# Nanobody mutants against a Paenibacillaceae dehydrogenase

The target is a dehydrogenase from Paenibacillaceae, possibly a single domain of it.

Target sequence: MKHQAKNQQPELPKARNIRRTCQSELYRAIKRMKVWIPEDKVKAAEKLYFQKVAANLVWIHENRSNRQKQLEWWEAHVCDELVAILEVDRQRFADAFKDAYGG

Starting nanobody, numbered sequentially along the chain: QVQLVESGGGLVQSGDSLRLSCTASGRDFSLYNLGWYRQAPGKRRELVADIFPFDVTNYADSVKGRFTISRDNTKDTVYLQMNSLKPEDTAVYYCNADRGFGSPDYWGKGTQVTVSS

Computed backbone of the complex, before any changes:
């Protein structure tokens, strides 16, 4: 049996909102590190982060009320790839990201 | 559960085009990560192209500019348009689907593509 009308299904965030959130979270983390990073590296990191969220959309949505669980996922599966692109210290970046998360 | 059925393979000549299709059974097709992989004899299976929610696409370097992945959520189908085919594209092409972290992968049985010189 097919799903009922649209108003009975959970509403997922739209692509534009997810891109904006990824951009904002990275900006806040980078700002806290007080280092300058070339714009092309920042844009590449934003693209990668957005791709990671899009690929895991269902899990992220199901855990949307659990900030700690989302941060653990991010640190385990996303952080290192962002560090490689941004060419920053992993520990400083991870700490800055977690400090800025939600914020 | 998701079942995946590929079609559109065949024998073609170098320079020809083919379009592969993969039809999925299951719910919430638009939420799946979908991909095409290929395996030539004696080689490892390799990613050719994938497409995530919001139509985020990635391509292997060897096929960029020649192949295009797309999907039609109204038909529960993902496509691989293969242009300018070369003999080195000869392989069994497999459709793959997953929902990311914590979810199992699903694979089709594959469709043969053979490109003669």
């Amino acid at each position: 049996m097919k799903h009922q009308a649209k108003n009975q299904q959970p509403e997922l965030p739209k692509a534009r909102n997810i891109r904006r959130t990824c951009q904002s979270e990275l900006y806040r983390a980078i700002k806290r590190m007080k280092v300058w990073i070339p714009e092309d590296k920042v844009k590449a990191a934003e693209k990668l982060y957005f791709q990671k969220v899009a690929a895991n959309l269902v899990w992220i949505h199901e855990n949307r009320s659990n900030r700690q669980k989302q941060l653990e996922w991010w640190e385990a599966h996303v952080c290192d790839e962002l560090v490689a692109i941004l060419e920053v210290d992993r520990q400083r970046f991870a700490d800055a990201f977690k400090d800025a998360y939600g914020g | 559960q998701v079942q995946l059925v590929e079609s559109g393979g065949g024998l073609v000549q170098s320079g020809d085009s083919l379009r592969l299709s993969c039809t999925a059974s299951g719910r919430d097709f638009s939420l799946y990560n979908l991909g095409w992989y290929r395996q030539a004899p004696g080689k490892r299976r390799e990613l050719v192209a994938d497409i995530f929610p919001f139509d985020v696409t990635n391509y292997a370097d060897s096929v960029k500019g020649r192949f295009t992945i797309s999907r039609d959520n109204t038909k529960d189908t993902v496509y691989l348009q293969m242009n300018s085919l070369k003999p080195e594209d000869t392989a069994v092409y497999y459709c793959n689907a997953d929902r990311g972290f914590g979810s199992p992968d699903y694979w089709g049985k594959g469709t043969q593509v053979t490109v003669s010189s």

Every structure and binding effect described here is predicted by computation, not measured.

## 1. D105G

What happens when D105G removes an acidic side chain from the nanobody's CDR3?

Result: Predicted affinity increases. Neither Asp105 nor Gly105 makes lasting contact with the target, so the contacts do not explain the gain. Losing a charge or freeing the loop's backbone may help indirectly. This mutant becomes the baseline, the best design so far.

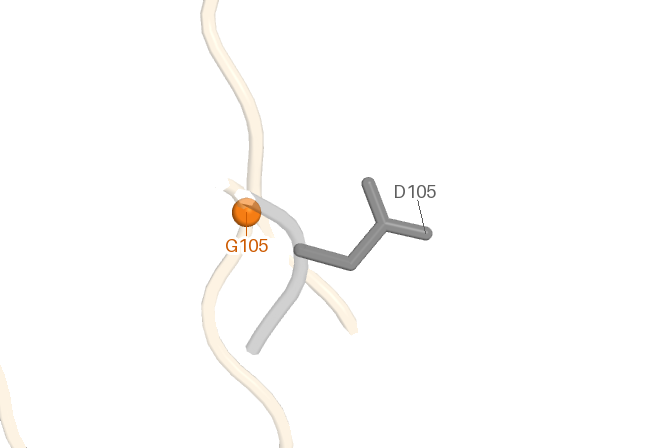
D105G, with no target residue near enough to draw; close-ups show old side chains in gray, new ones in orange and target residues in blue. Dashes in these pictures mark polar contacts in a single prediction; a bond that most other predictions lack is treated as absent in the text.

## 2. N33D and N58F

How does the baseline respond to N33D in CDR1 together with N58F in CDR2?

Result: Predicted binding is greatly reduced, and the mutant has no reliable pose. In the baseline, binder Asn33 rests against target Ala55 and hydrogen-bonds to its backbone, while binder Asn58 only grazes target Gln51. Aspartate lacks asparagine's amide hydrogen donor, so a broken bond is a plausible cause, but the swaps are not tested separately. Neither is kept.

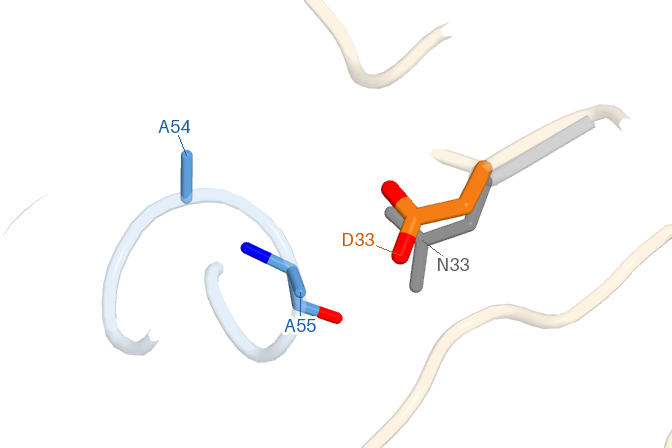
N33D near target Ala54 and Ala55, with the mutant laid onto the baseline's pose.

## 3. P53T and F54Y

What comes of adding hydroxyl groups to CDR2 with P53T and F54Y?

Result: Predicted binding is essentially unchanged. Binder Pro53 lightly touches target Ala54 and Leu57, whereas Thr53 leans on Leu57 and hydrogen-bonds to the backbone of Ala54. Binder Tyr54 keeps the ring's contacts with target Lys14, Ala15, Ile18, Phe50 and Leu57, and adds a hydrogen bond to the backbone of target Pro13.

The new bonds may only repay the cost of taking polar groups out of water. The baseline stays.

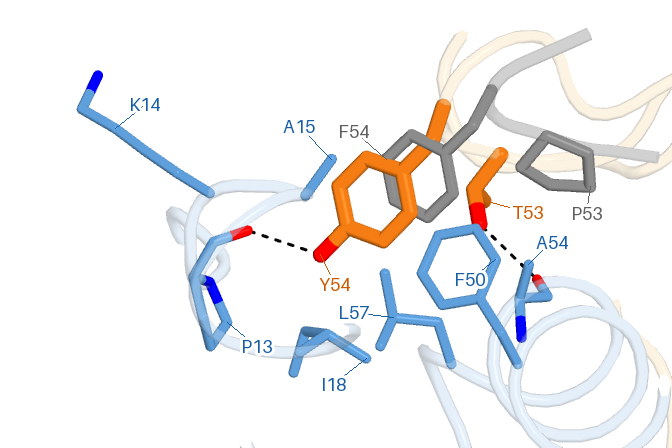
P53T and F54Y among target Pro13, Lys14, Ala15, Ile18, Phe50, Ala54 and Leu57.

## 4. G100Y

What does G100Y do by placing an aromatic ring in CDR3?

Result: The predicted effect is strongly negative. Binder Gly100 just brushes target Ala55 and Asn56, and with tyrosine there no dependable pose emerges. Glycine may be needed because space is tight, or because the loop takes a shape that other residues resist. Gly100 stays.

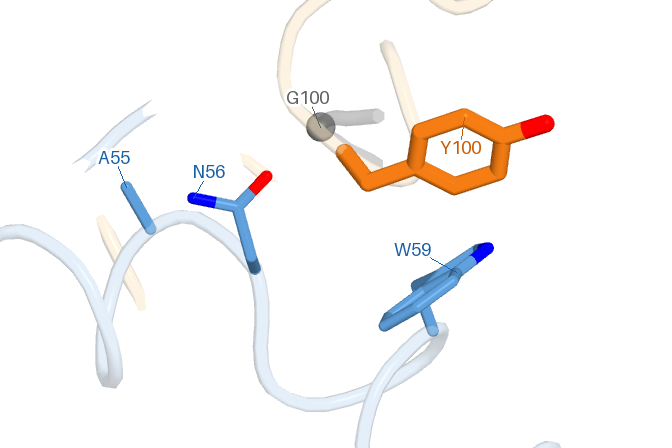
G100Y beside target Ala55, Asn56 and Trp59.

## 5. L31Q

How does a polar side chain fare in CDR1, with L31Q?

Result: The mutant is predicted to bind worse. Binder Gln31 lies against target Leu12 and Val58, just as Leu31 does. Both partners are hydrophobic, so an amide probably suits them less well than leucine's hydrocarbon, even though the neighbors are the same. Leu31 is retained.

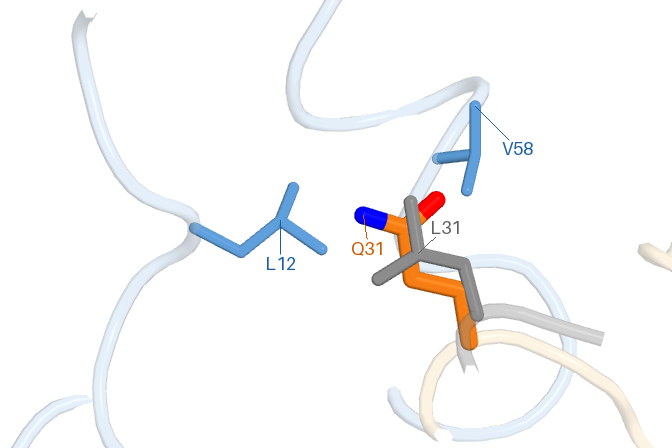
L31Q next to target Leu12 and Val58.

## 6. G100A and F101L

What follows from the neighboring CDR3 swaps G100A and F101L?

Result: Predicted affinity decreases sharply, and the mutant cannot be placed on the target with confidence. In the baseline, binder Phe101 nestles against target Trp59, Trp73 and His77, and its backbone hydrogen-bonds to target Asn56. Leucine offers no flat ring to this aromatic cluster, while alanine adds a methyl group where Gly100 skims target Ala55 and Asn56. Either could be responsible, and both are dropped.

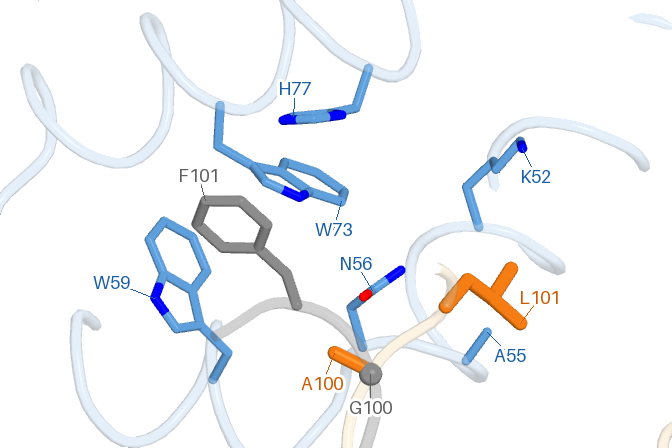
G100A and F101L, laid onto the baseline's pose, near target Ala55, Asn56, Trp59, Trp73 and His77.

## 7. S30R and P53F

What is the effect of S30R in CDR1 combined with P53F in CDR2?

Result: Predicted binding is improved. Where binder Pro53 only grazes target Ala54 and Leu57, Phe53 presses against both and reaches target Leu12 and Val58. Binder Leu31 loses its firm contact with Leu12. Position 30 has no persistent partner as either serine or arginine.

A large ring covering this hydrophobic patch is the likelier source of the gain, although Arg30 may contribute. Both swaps enter the baseline.

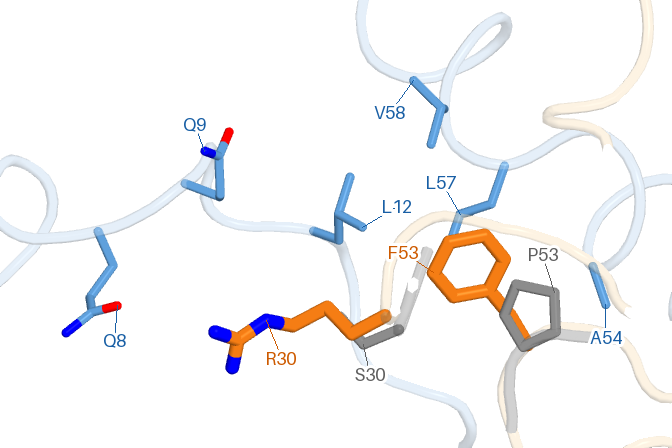
S30R and P53F with target Gln8, Gln9, Leu12, Ala54, Leu57 and Val58.

## 8. D98N and F101Y

Where do two conservative CDR3 swaps, D98N and F101Y, lead?

Result: The pair is predicted to improve binding. Binder Tyr101 keeps phenylalanine's contacts with target Trp59, Trp73 and His77, along with the backbone hydrogen bond to target Asn56. Neither Asp98 nor Asn98 steadily touches the target.

The contacts therefore leave the gain unexplained, and it cannot be assigned to either the lost charge or the added hydroxyl. Both swaps are carried forward.

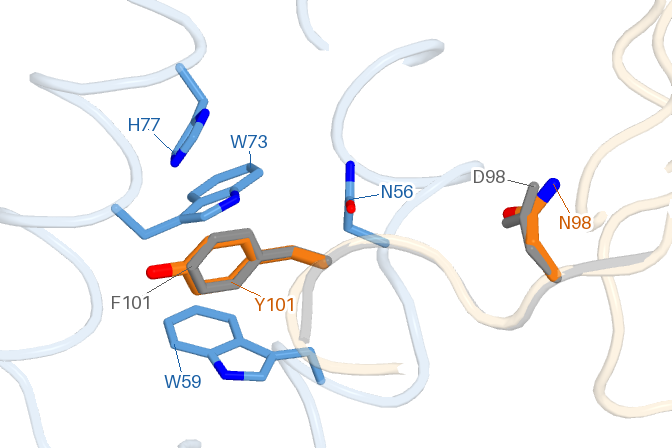
D98N and F101Y with target Asn56, Trp59, Trp73 and His77.

## 9. N58D and P104G

Does it matter if CDR2 takes N58D while CDR3 takes P104G?

Result: Predicted affinity stays about level. Binder Asp58 sits more firmly against target Gln51 than Asn58 does, and binder Phe52 also gains contact with Gln51. Position 104 has no steady target contact as proline or glycine. The extra contact may be worth little, or a looser CDR3 may offset it. Neither swap is adopted.

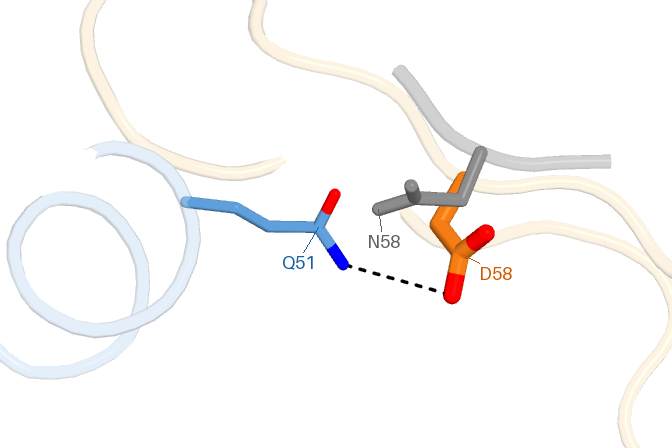
N58D beside target Gln51.

## 10. F54G

What happens when F54G removes a CDR2 side chain altogether?

Result: This swap is predicted to impair binding severely. Binder Phe54 lies among target Lys14, Ala15, Ile18, Phe50, Ala54 and Leu57, whereas Gly54 manages only a faint touch on Ala15. Binder Phe53 also loses target Val58.

The ring appears to be an anchor, filling a largely hydrophobic pocket and perhaps steadying its neighbor. That fits mutant 3, where tyrosine preserves the ring and predicted binding holds. Phe54 stays.

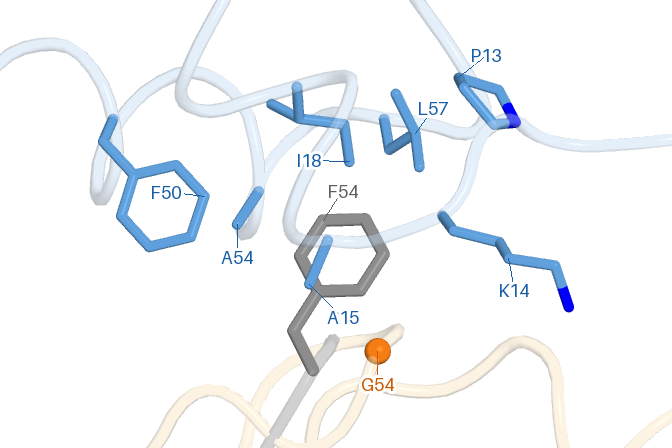
F54G amid target Pro13, Lys14, Ala15, Ile18, Phe50, Ala54 and Leu57.

## 11. F53L

How does leucine compare with phenylalanine in the CDR2 swap F53L?

Result: Predicted affinity decreases. Of the patch formed by target Leu12, Ala54, Leu57 and Val58, binder Leu53 holds only Leu57. Binder Val56 also loses target Ala54. Leucine is hydrophobic but seems too small to span this surface, which supports a role for the ring in mutant 7. The baseline keeps Phe53.

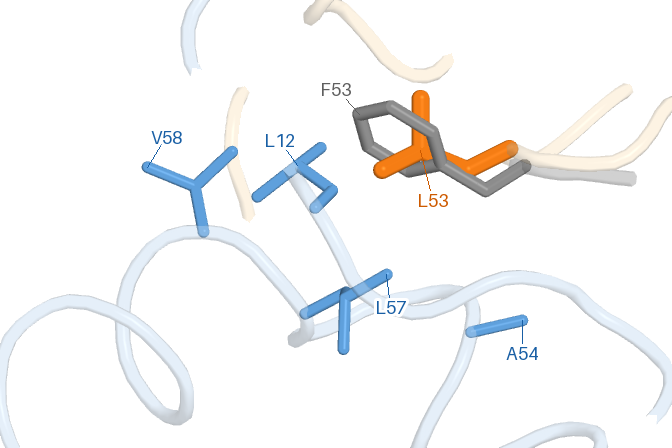
F53L against target Leu12, Ala54, Leu57 and Val58.

## 12. F53L and N58R

What if F53L comes with a second CDR2 swap, N58R?

Result: The predicted effect is roughly neutral. Binder Leu53 again keeps only target Leu57, but binder Arg58 settles against target Gln51, which Asn58 merely brushes. Binder Phe52 gains Gln51 as well.

Since F53L alone lowers predicted affinity, arginine appears to make up the loss, perhaps through its long side chain. Similar new contacts bring no net gain in mutant 9, however, and N58R is not tested with Phe53. The baseline is unchanged.

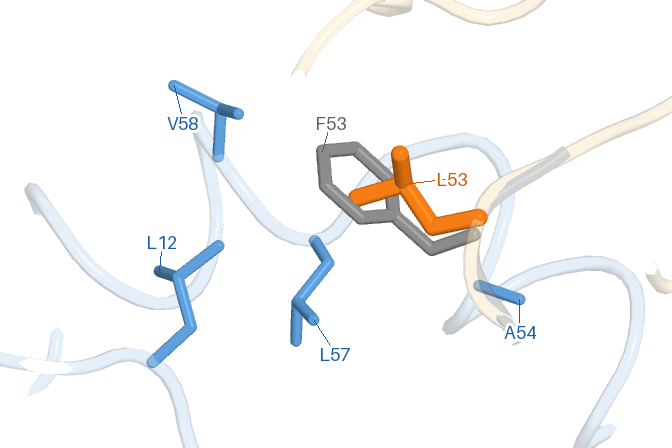
F53L in the double mutant, with target Leu12, Ala54, Leu57 and Val58.

## 13. F53I and V56I

How do two isoleucines in CDR2, F53I and V56I, perform?

Result: Predicted binding is reduced. Binder Ile53 retains target Ala54 but gives up Leu12, Leu57 and Val58. Binder Ile56 keeps valine's contacts with target Phe50 and Gln51 but loses Ala54, as does binder Phe52. Removing the ring at 53 probably matters, as in mutant 11, though the share due to V56I is unknown. Both swaps are discarded.

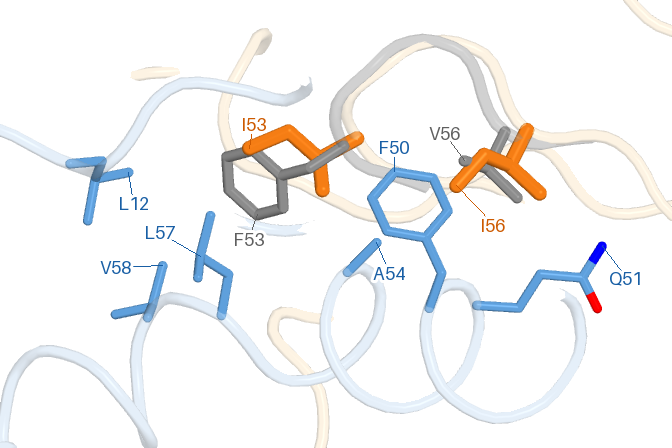
F53I and V56I with target Leu12, Phe50, Gln51, Ala54, Leu57 and Val58.

## 14. L31F and G100R

What do larger side chains bring, with L31F in CDR1 and G100R in CDR3?

Result: The mutant is predicted to bind far worse. Binder Phe31 rests on target Leu12, where the baseline's Leu31 only grazes Leu12 and Val58. Binder Arg100 lies against target Trp59, in place of glycine's light touch on Ala55 and Asn56.

Binder Tyr101 leaves target Trp59, Trp73 and His77 for Ala55, forming a backbone-to-backbone hydrogen bond there. Arginine seems to displace the tyrosine from its aromatic site, although L31F may add to the loss. Neither swap is kept.

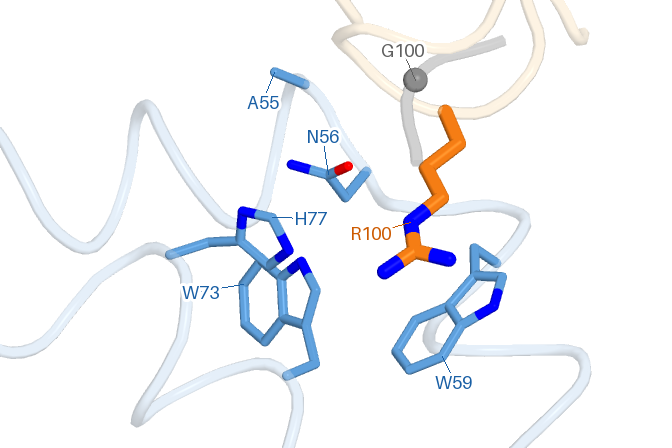
G100R with target Ala55, Asn56, Trp59, Trp73 and His77.

## 15. L31A and G100N

And what about L31A and G100N at the same two positions?

Result: Predicted affinity falls steeply. Binder Ala31 keeps only a slight touch on target Val58. Binder Asn100 leans on target Trp59 and hydrogen-bonds to its backbone, while binder Tyr101 again abandons Trp59, Trp73 and His77 for contact and a backbone bond with target Ala55.

The same shift occurs with either a large or a small residue at 31, which points to the loss of Gly100 as the likely cause. The baseline stands.

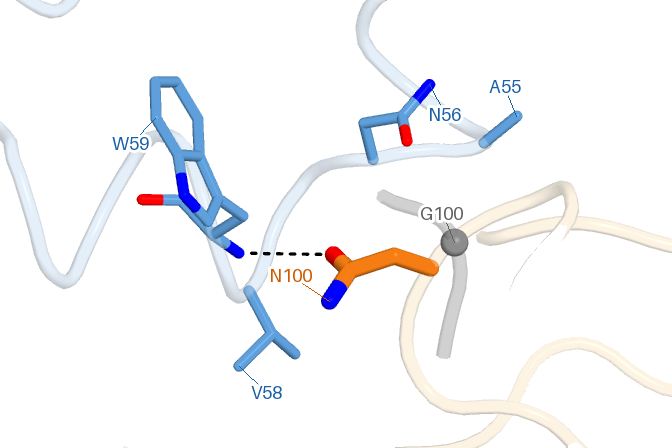
G100N with target Ala55, Asn56, Val58 and Trp59.

## 16. F52L

What does replacing a different CDR2 ring, through F52L, do?

Result: Predicted binding is about the same. Binder Leu52 contacts target Ala54 and Ala55 just as Phe52 does, although binder Val56 loses Ala54. Leucine is apparently enough to cover these small side chains. The swap is not adopted.

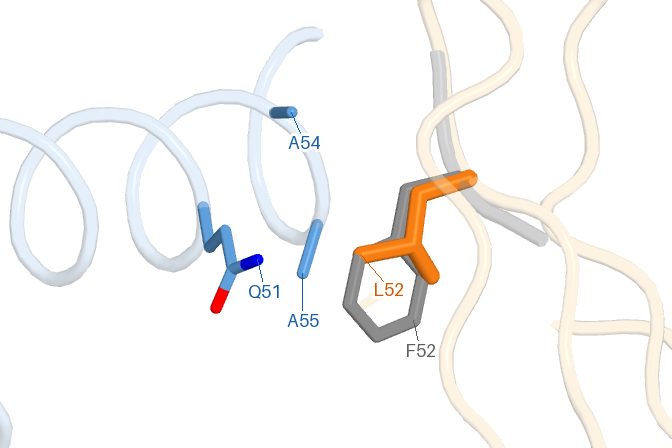
F52L near target Gln51, Ala54 and Ala55.

## What the target wants

The best design is mutant 8, carrying S30R, P53F, D98N, F101Y and D105G. It is predicted to bind far better than the starting nanobody, with a confidently modelled interface.

Final sequence: QVQLVESGGGLVQSGDSLRLSCTASGRDFRLYNLGWYRQAPGKRRELVADIFFFDVTNYADSVKGRFTISRDNTKDTVYLQMNSLKPEDTAVYYCNANRGYGSPGYWGKGTQVTVSS

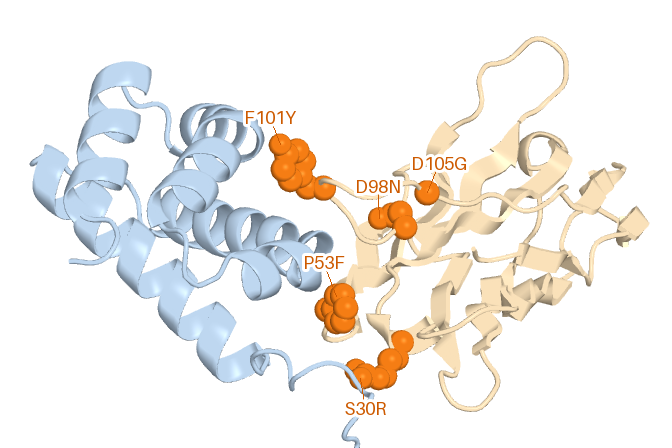
The final complex, with the target pale blue, the binder pale orange and side chains that differ from the start as orange spheres.

The predictions favor aromatic rings at three binder positions. Phe53 spans target Leu12, Ala54, Leu57 and Val58. Phe54 fills the pocket around target Ala15, Ile18 and Phe50, where tyrosine also appears acceptable. Tyr101 meets target Trp59, Trp73 and His77, and seems to need glycine at binder position 100 to stay there.

Around these, the predictions favor a hydrophobic residue at binder position 52, with leucine serving as well as phenylalanine, and leucine over glutamine at 31. Binder Asn33, bonded to the backbone of target Ala55, and Val56, against target Phe50, Gln51 and Ala54, are worth keeping, though neither is swapped alone. Binder Arg99 forms a salt bridge with target Glu62 in the final model, but its value is untested.

The predictions argue against any side chain at binder position 100, stripping the ring from 54, or shrinking 53 to an aliphatic residue without compensation. Extra hydrogen bonds offer no predicted advantage in these mutants, least of all when they come with an aromatic ring leaving its site.